Client: The target is the Arm DNA-binding domain-containing protein from Steroidobacter sp.

Target sequence: MPLTNIQVEKAKPRDKHWKLFDEKGLYLLVSKDGHKWWRLKYRFGGRSDGKPGKAEKVLALGVFPEVSLKRAREKRDEARRLLADHIDPST

Starting minibinder: QKYKKFKSLDDVQDAAAEVQDKMLKLLKSGKSLEEAADIVFKELGFEVKKIGKNKYRFKDIIFDISKESLEQGNGIQQLINYVSPISLKKNQ

Predicted complex (target, then binder):
């Protein structure tokens, strides 16, 4: 289920870093110190361990509340457009 | 001390979050950015060299660390992606 603004606003820190998942690789990382960071999980390029498949990577998209849920989704979609063109959005 | 290799995306995320929390906490305590970076990189076992204002080098990558990038959740993420066994970079 996609995130709601209320879920993002009400998220509280826990004893471990934890995640609230949206869609298409976007999530909110809630740090133990209470930071709320937008992240994008994506795959790109080859693995450094020599195994088949693409490398898994994480892109930082900003911090809540400076970056809203809506803006985080826009940033995710921008990054995914670059990925569709075979461009690593982290560069 | 040796830099940590990551086996999964959760490990990458946990390491990045932990480092960023520590950096921000050190800055709040009155440490300079350089002092905080030195403490954190030593703790993680990374041989990172400062090469300019907000610029650091690890092996063949150059990345930026600033108070602003840490507050945006980005500061160490470039380094963590580079050292991950699931990243684009080769071990050489």
């Amino acid at each position: 289920m996609p995130l709601t603004n209320i879920q993002v606003e009400k998220a509280k820190p826990r004893d471990k870093h934890w995640k609230l998942f949206d869609e298409k690789g976007l999530y909110l990382l809630v740090s133990k110190d209470g930071h709320k960071w937008w992240r994008l999980k994506y795959r790109f390029g080859g693995r450094s361990d020599g195994k088949p498949g693409k490398a898994e990577k994480v892109l930082a998209l900003g911090v809540f509340p400076e970056v809203s849920l809506k803006r985080a989704r826009e940033k995710r979609d921008e990054a995914r457009r670059l990925l569709a063109d075979h461009i690593d959005p982290s560069t | 001390q040796k830099y940590k290799k990551f086996k999964s995306l959760d490990d990458v995320q946990d390491a990045a979050a932990e480092v960023q929390d520590k950096m921000l906490k050190l800055l709040k305590s009155g440490k300079s950015l350089e002092e905080a970076a030195d403490i954190v990189f030593k703790e993680l076992g990374f041989e990172v060299k400062k090469i300019g204002k907000n610029k650091y080098r690890f092996k063949d990558i150059i990345f930026d660390i600033s108070k602003e990038s840490l507050e945006q959740g980005n500061g160490i993420q470039q380094l963590i992606n580079y050292v991950s066994p699931i990243s684009l970079k080769k071990n050489q």

Consultant: Every effect on binding described here is a prediction, drawn from structures that are themselves computed rather than measured.

Client: What happens if the binder's aspartate 10 goes to alanine and glutamate 18 to lysine?

Consultant: Predicted affinity falls. In the parent sequence, these first-helix residues form salt bridges with the target, Asp10 with Lys19 and Glu18 with Lys32. The mutant has no reliable pose, but removing one negative charge and reversing another probably suits those lysines poorly.

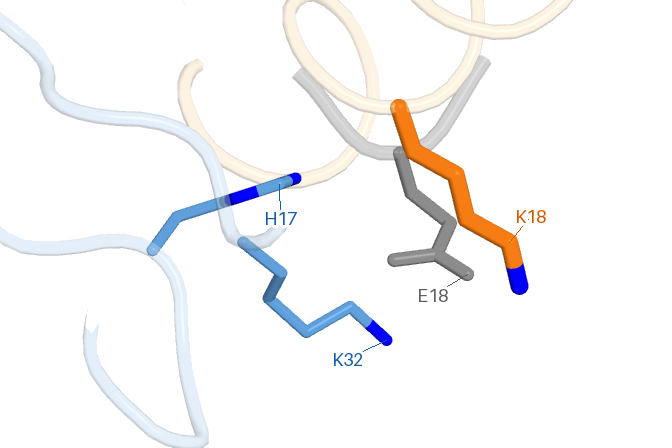
Glutamate 18 to lysine, with the old side chain gray, the new one orange, and the target's His17 and Lys32 blue. The close-ups each come from a single predicted structure, whose polar contacts are dashed; the description keeps to bonds found in a majority of the models.

Client: What about aspartate 21 to glutamate with glutamine 77 to arginine?

Consultant: That is expected to be a weaker binder. Asp21 hydrogen-bonds to the target's Ser31, His35 and Asp33 backbone, while Gln77, in helix 4, rests against its Val58. Both replacements are longer and may fit badly, though the mutant's placement is too uncertain to tell.

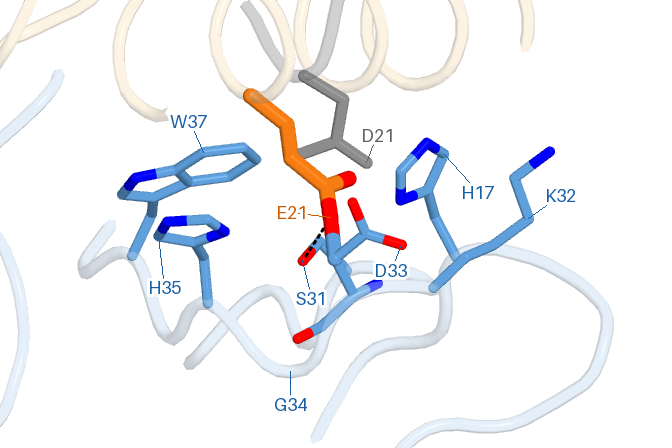
Aspartate 21 to glutamate, with target residues including Ser31, Asp33 and His35.

Client: And serine 84 to alanine with asparagine 91 to leucine?

Consultant: The modelled interaction is about unchanged. Position 84 loses a backbone hydrogen bond to the target's Ser48, and position 91 makes no lasting contact either way. The binder's Gln20 also loses its hydrogen bond to the target's Arg39, apparently at little cost.

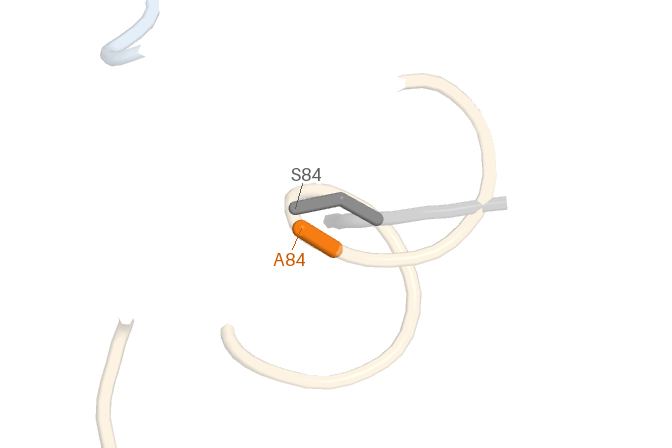
Serine 84 to alanine, with no target residue near enough to draw.

Client: How does glutamine 13 to tyrosine with proline 85 to arginine fare?

Consultant: The pair is predicted to destabilize the complex. Gln13 hydrogen-bonds to the target's Tyr27 and Arg39, and the Pro85 backbone meets its loop at Ser48 and Asp49. A bulky ring might crowd position 13, but without a dependable pose that remains a guess.

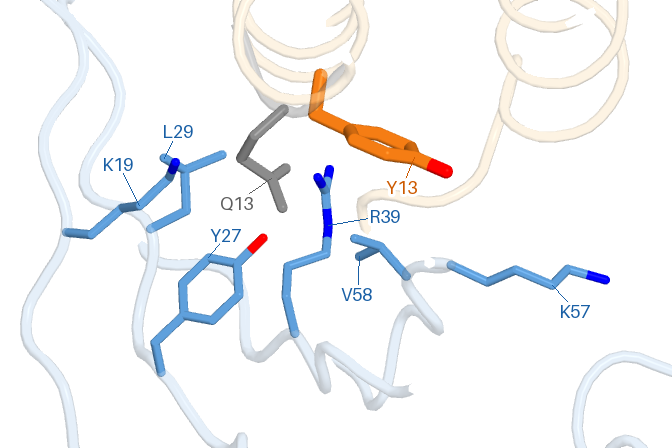
Glutamine 13 to tyrosine, with target residues including Lys19, Tyr27 and Arg39.

Client: What do glutamine 72 to threonine and glutamine 77 to valine do?

Consultant: Predicted affinity rises sharply, and this becomes the parent sequence. Position 72, in helix 3, gives up a hydrogen bond to the target's Glu66 and only grazes Trp37, Ala60 and Gly62. Val77 sits against the target's Arg39 and Ala60, where glutamine touched Val58. Shorter side chains may let the binder settle better onto these strands, although neither mutation is isolated.

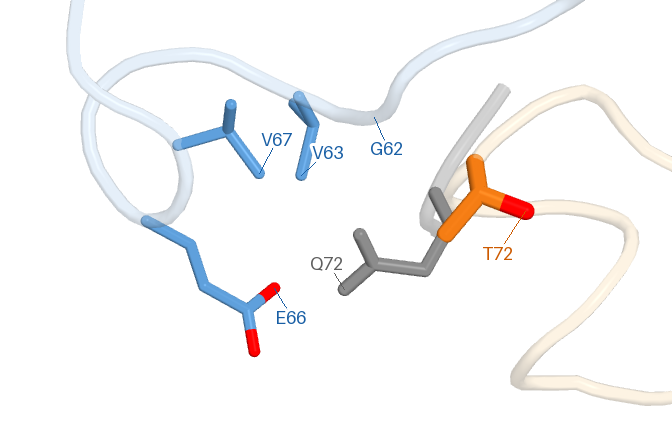
Glutamine 72 to threonine, with the target's Gly62, Val63, Glu66 and Val67.

Client: What of glutamine 13 to glutamate with glutamate 71 to arginine?

Consultant: The modelled interaction gets stronger, and both mutations are carried forward. Glu13 keeps the hydrogen bond to the target's Tyr27 and adds salt bridges to Lys19 and Arg39. Arg71, in helix 3, keeps a backbone hydrogen bond to the target's Trp37 and now pairs with Glu66. Each new charge meets its opposite, so both plausibly help.

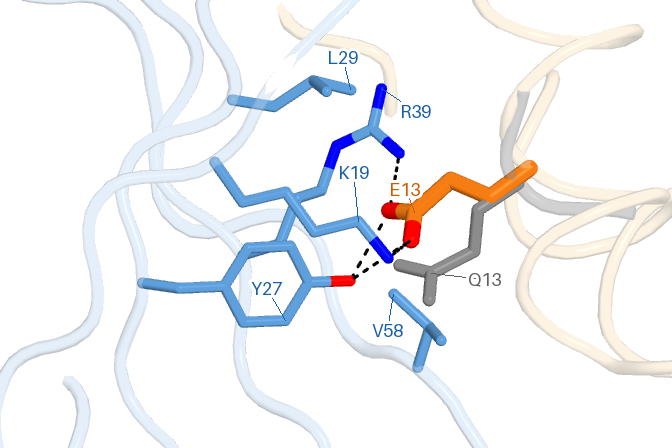
Glutamine 13 to glutamate, with target residues including Lys19, Tyr27 and Arg39.

Client: Suppose aspartate 21 goes to glutamate and leucine 24 to isoleucine?

Consultant: Predicted affinity drops. Glu21 retains the hydrogen bonds to the target's Ser31 and the backbone of Lys32 and Asp33, and Ile24 lies against the target's His35 as leucine did. Such similar contacts leave the decline unexplained.

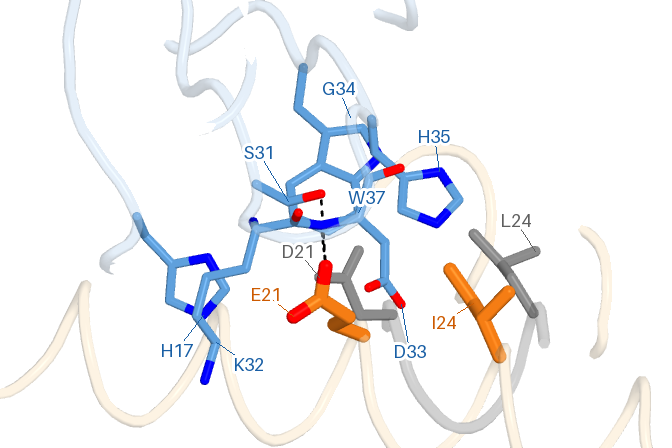
Aspartate 21 to glutamate and leucine 24 to isoleucine, with target residues including Ser31, Asp33 and His35.

Client: And aspartate 21 to glutamate alongside arginine 71 to glutamine?

Consultant: This mutant is expected to be a much weaker binder. Neutral Gln71 loses the salt bridge to the target's Glu66, and Glu21 loses the hydrogen bond to its Lys32 backbone. The drop exceeds that of the previous Glu21 mutant, suggesting that the arginine matters.

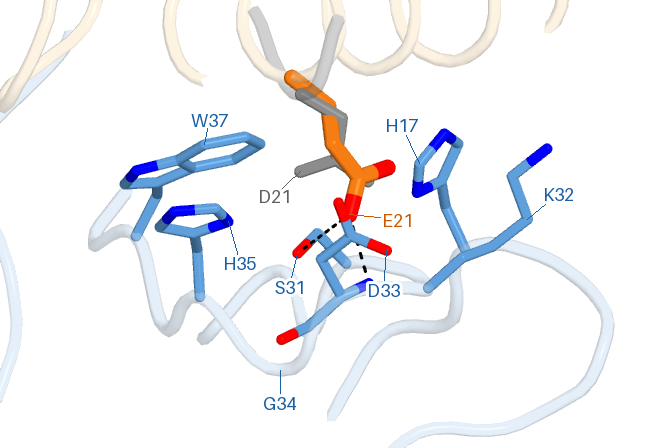
Aspartate 21 to glutamate, with target residues including Ser31, Lys32 and Asp33.

Client: What about leucine 9 to methionine with isoleucine 76 to tyrosine?

Consultant: The modelled interaction gets weaker. Leu9, in the first helix, leans on the target's Lys41 and Val58, whereas methionine touches Glu56 and Val58. Tyr76 loses isoleucine's faint contact with the target's Arg39. The binder also shifts, taking Val77 off the target's Arg39 and Ala60, which may explain the loss.

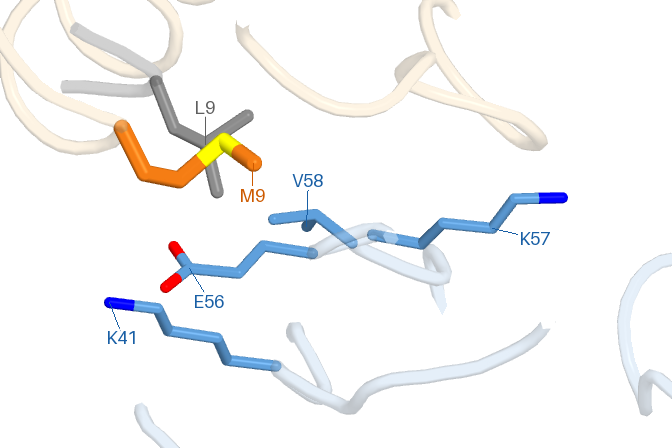
Leucine 9 to methionine, with the target's Lys41, Glu56, Lys57 and Val58.

Client: How about glutamate 18 to alanine and isoleucine 86 to proline?

Consultant: Together they are predicted to destabilize the complex. Alanine cannot keep Glu18's hydrogen bond to the target's His17 or its salt bridge to Lys32. Ile86 rests on the target's Ala55 and Glu56, while proline merely skims Ser48 and Asp49 and may strain helix 4.

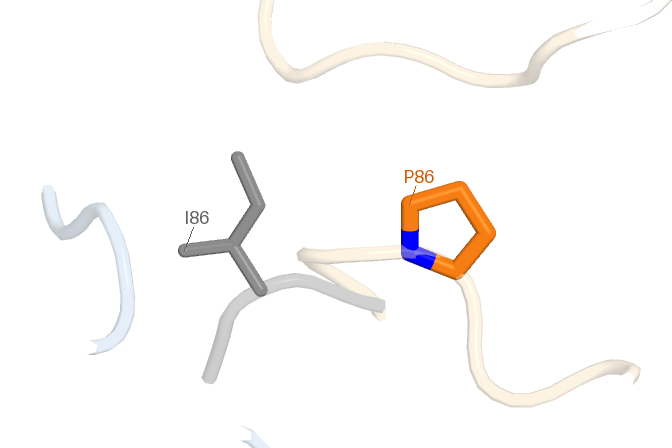
Isoleucine 86 to proline, with the old binder overlaid on the new pose and no target residue near enough to draw.

Client: What follows from aspartate 10 to valine with glutamine 92 to glutamate?

Consultant: Predicted affinity falls. Val10 hardly reaches the target's Lys19, where aspartate made a salt bridge, and the binder's Glu18 loses its hydrogen bond to the target's His17. Position 92, at the binder's tip, has no stable contact in either form, so the missing charge at 10 is the likelier cause.

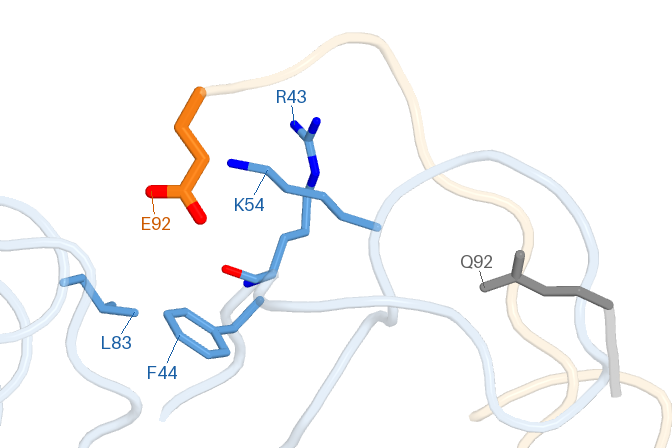
Glutamine 92 to glutamate, with the old binder overlaid on the new pose and the target's Arg43, Phe44, Lys54 and Leu83.

Client: And glycine 73 to isoleucine with glutamine 92 to asparagine?

Consultant: The modelled interaction gets far weaker. Gly73, in the loop before helix 4, lightly touches the target's Arg39 and Ala60. Ile73 holds no contact, nor does either residue at 92. The binder moves, and its Asp21 loses the hydrogen bonds to the target's Lys32 and Asp33 backbone. Perhaps this loop needs glycine's small size or flexibility.

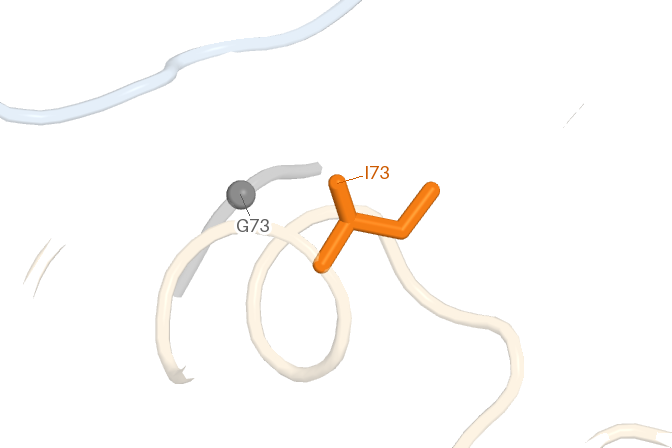
Glycine 73 to isoleucine, with the old binder overlaid on the new pose and no target residue near enough to draw.

Client: What happens with isoleucine 61 to leucine and proline 85 to alanine?

Consultant: This is expected to be a stronger binder, and it becomes the parent sequence. Position 61, in a binder strand, stays off the interface. Pro85 only brushed the target's loop, but Ala85 makes a backbone hydrogen bond to Ser48 there. The binder's Asp10 also gains a salt bridge to the target's Lys41. Removing proline may relax helix 4, though Leu61 could contribute indirectly.

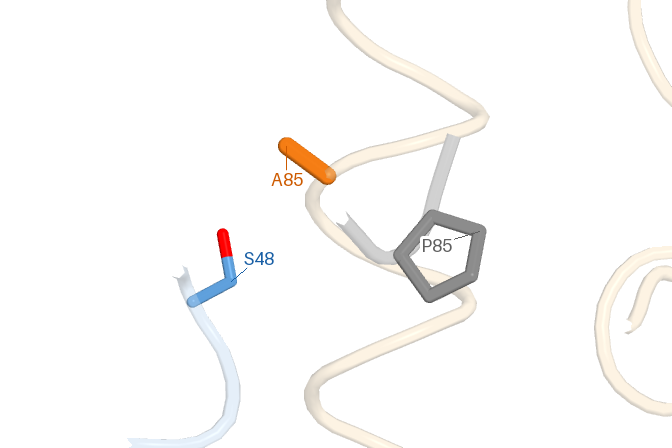
Proline 85 to alanine, with the target's Ser48.

Client: What about leucine 88 to histidine and glutamine 92 to histidine?

Consultant: Predicted affinity stays about level. Either residue at 88 just grazes the target's Ser48 and Asp49, and position 92 remains unengaged. The binder's Lys89 slips off the target's Ser48, so this edge of the interface seems forgiving.

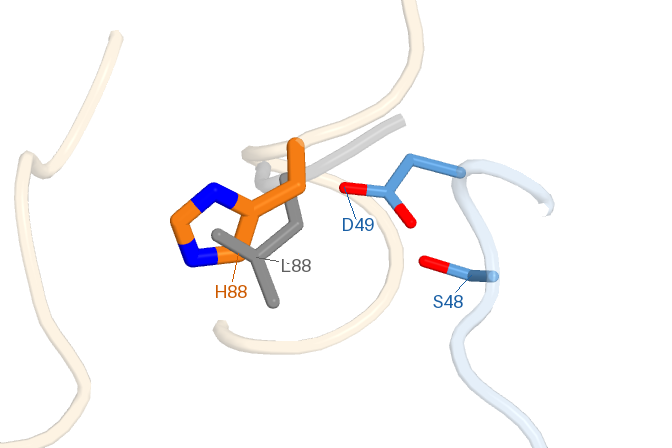
Leucine 88 to histidine, with the target's Ser48 and Asp49.

Client: And alanine 17 to leucine with arginine 71 to asparagine?

Consultant: These are predicted to destabilize the complex greatly. Leu17 extends alanine's contact with the target's His17 to Leu29 and Trp37, but the binder's Glu18 loses its hydrogen bonds to that histidine. Asn71 gives up the salt bridge to the target's Glu66. Added packing evidently fails to offset the lost polar contacts.

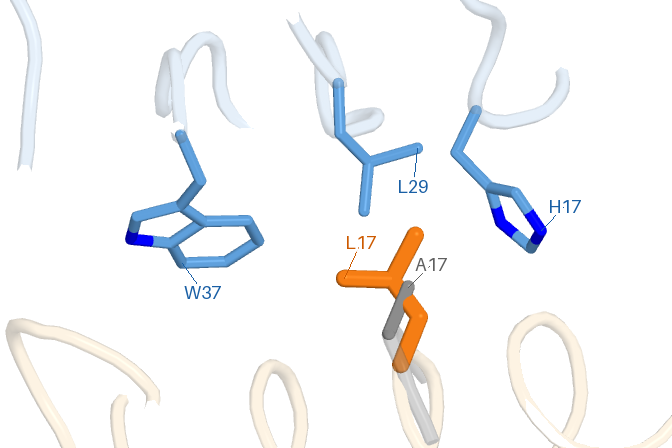
Alanine 17 to leucine, with the target's His17, Leu29 and Trp37.

Client: How do arginine 71 to glutamate and threonine 72 to glutamate fare?

Consultant: The modelled interaction weakens. Glu71 keeps the backbone hydrogen bond to the target's Trp37 but cannot pair with Glu66, and Glu72 is as loosely engaged as threonine. The drop is smaller than in the mutants with neutral residues at 71, so charge there cannot be the whole explanation.

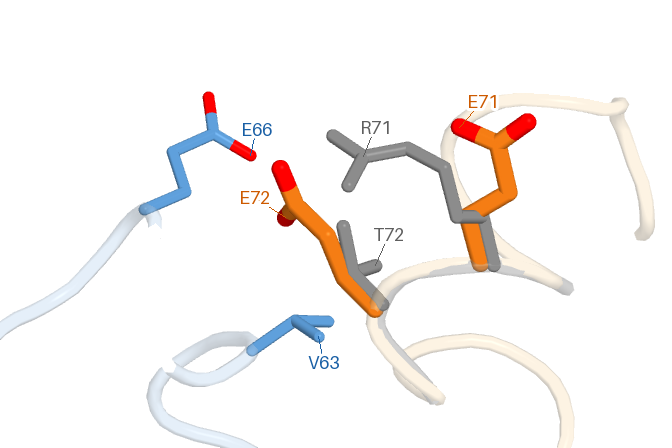
Arginine 71 to glutamate and threonine 72 to glutamate, with the target's Val63 and Glu66.

Client: What about aspartate 21 to serine with isoleucine 76 to alanine?

Consultant: Predicted affinity declines. Ser21 escapes the like charge of the target's Asp33 but loses the hydrogen bonds to Ser31 and the loop backbone, while Ala76 loses a marginal contact with the target's Arg39. Those hydrogen bonds seem to outweigh the repulsion.

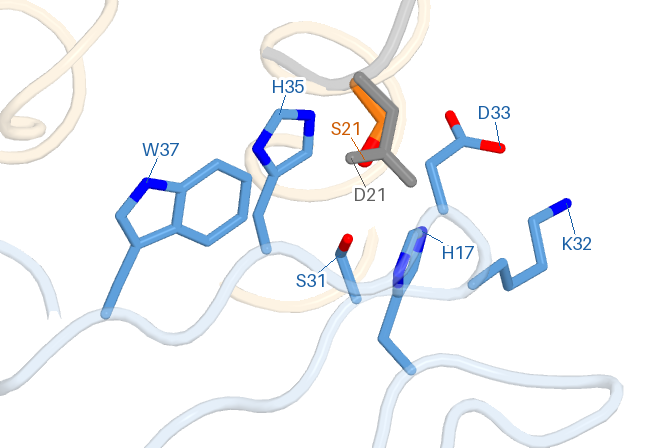
Aspartate 21 to serine, with target residues including Ser31, Lys32 and Asp33.

Client: Which design comes out best overall?

Consultant: The one carrying Glu13, Leu61, Arg71, Thr72, Val77 and Ala85. It is expected to be a much stronger binder than the starting design, and its interface is modelled with confidence.

Final sequence: QKYKKFKSLDDVEDAAAEVQDKMLKLLKSGKSLEEAADIVFKELGFEVKKIGKNKYRFKDLIFDISKESLRTGNGIVQLINYVSAISLKKNQ

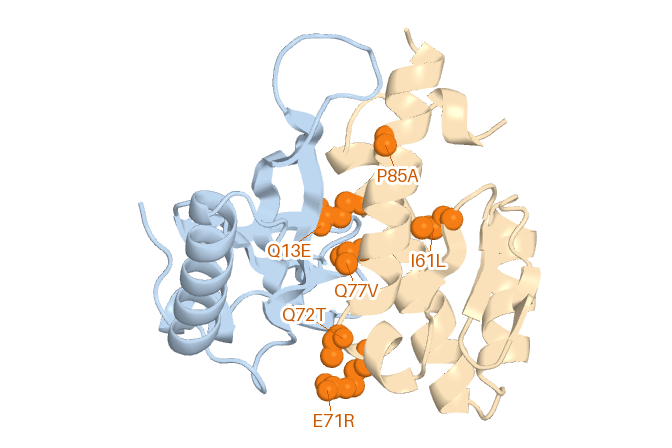
The final complex, with the target pale blue, the binder pale orange, and side chains that differ from the start as orange spheres.

Client: So what does this target want from a binder?

Consultant: The predictions favor an acidic face on the binder's first helix: Asp10 for the target's Lys19 and Lys41, Glu13 for Lys19, Arg39 and Tyr27, and Glu18 for His17 and Lys32. At 21 they prefer aspartate, hydrogen-bonded to the target's Ser31 and adjoining loop, over glutamate or serine. The binder's Leu9 and Leu24 supply packing against the target's Val58 and His35, respectively.

Further along the binder, they favor arginine at 71 opposite the target's Glu66, compact residues at 72, 73 and 77 near its Ala60, and alanine at 85 beside its Ser48. Binder positions 84, 88, 91 and 92 look tolerant.

They argue against removing the first helix's negative charges, replacing Arg71, adding bulk at 17 or 73, or putting proline at 86. Because the mutations all come in pairs, each single-position preference remains an inference.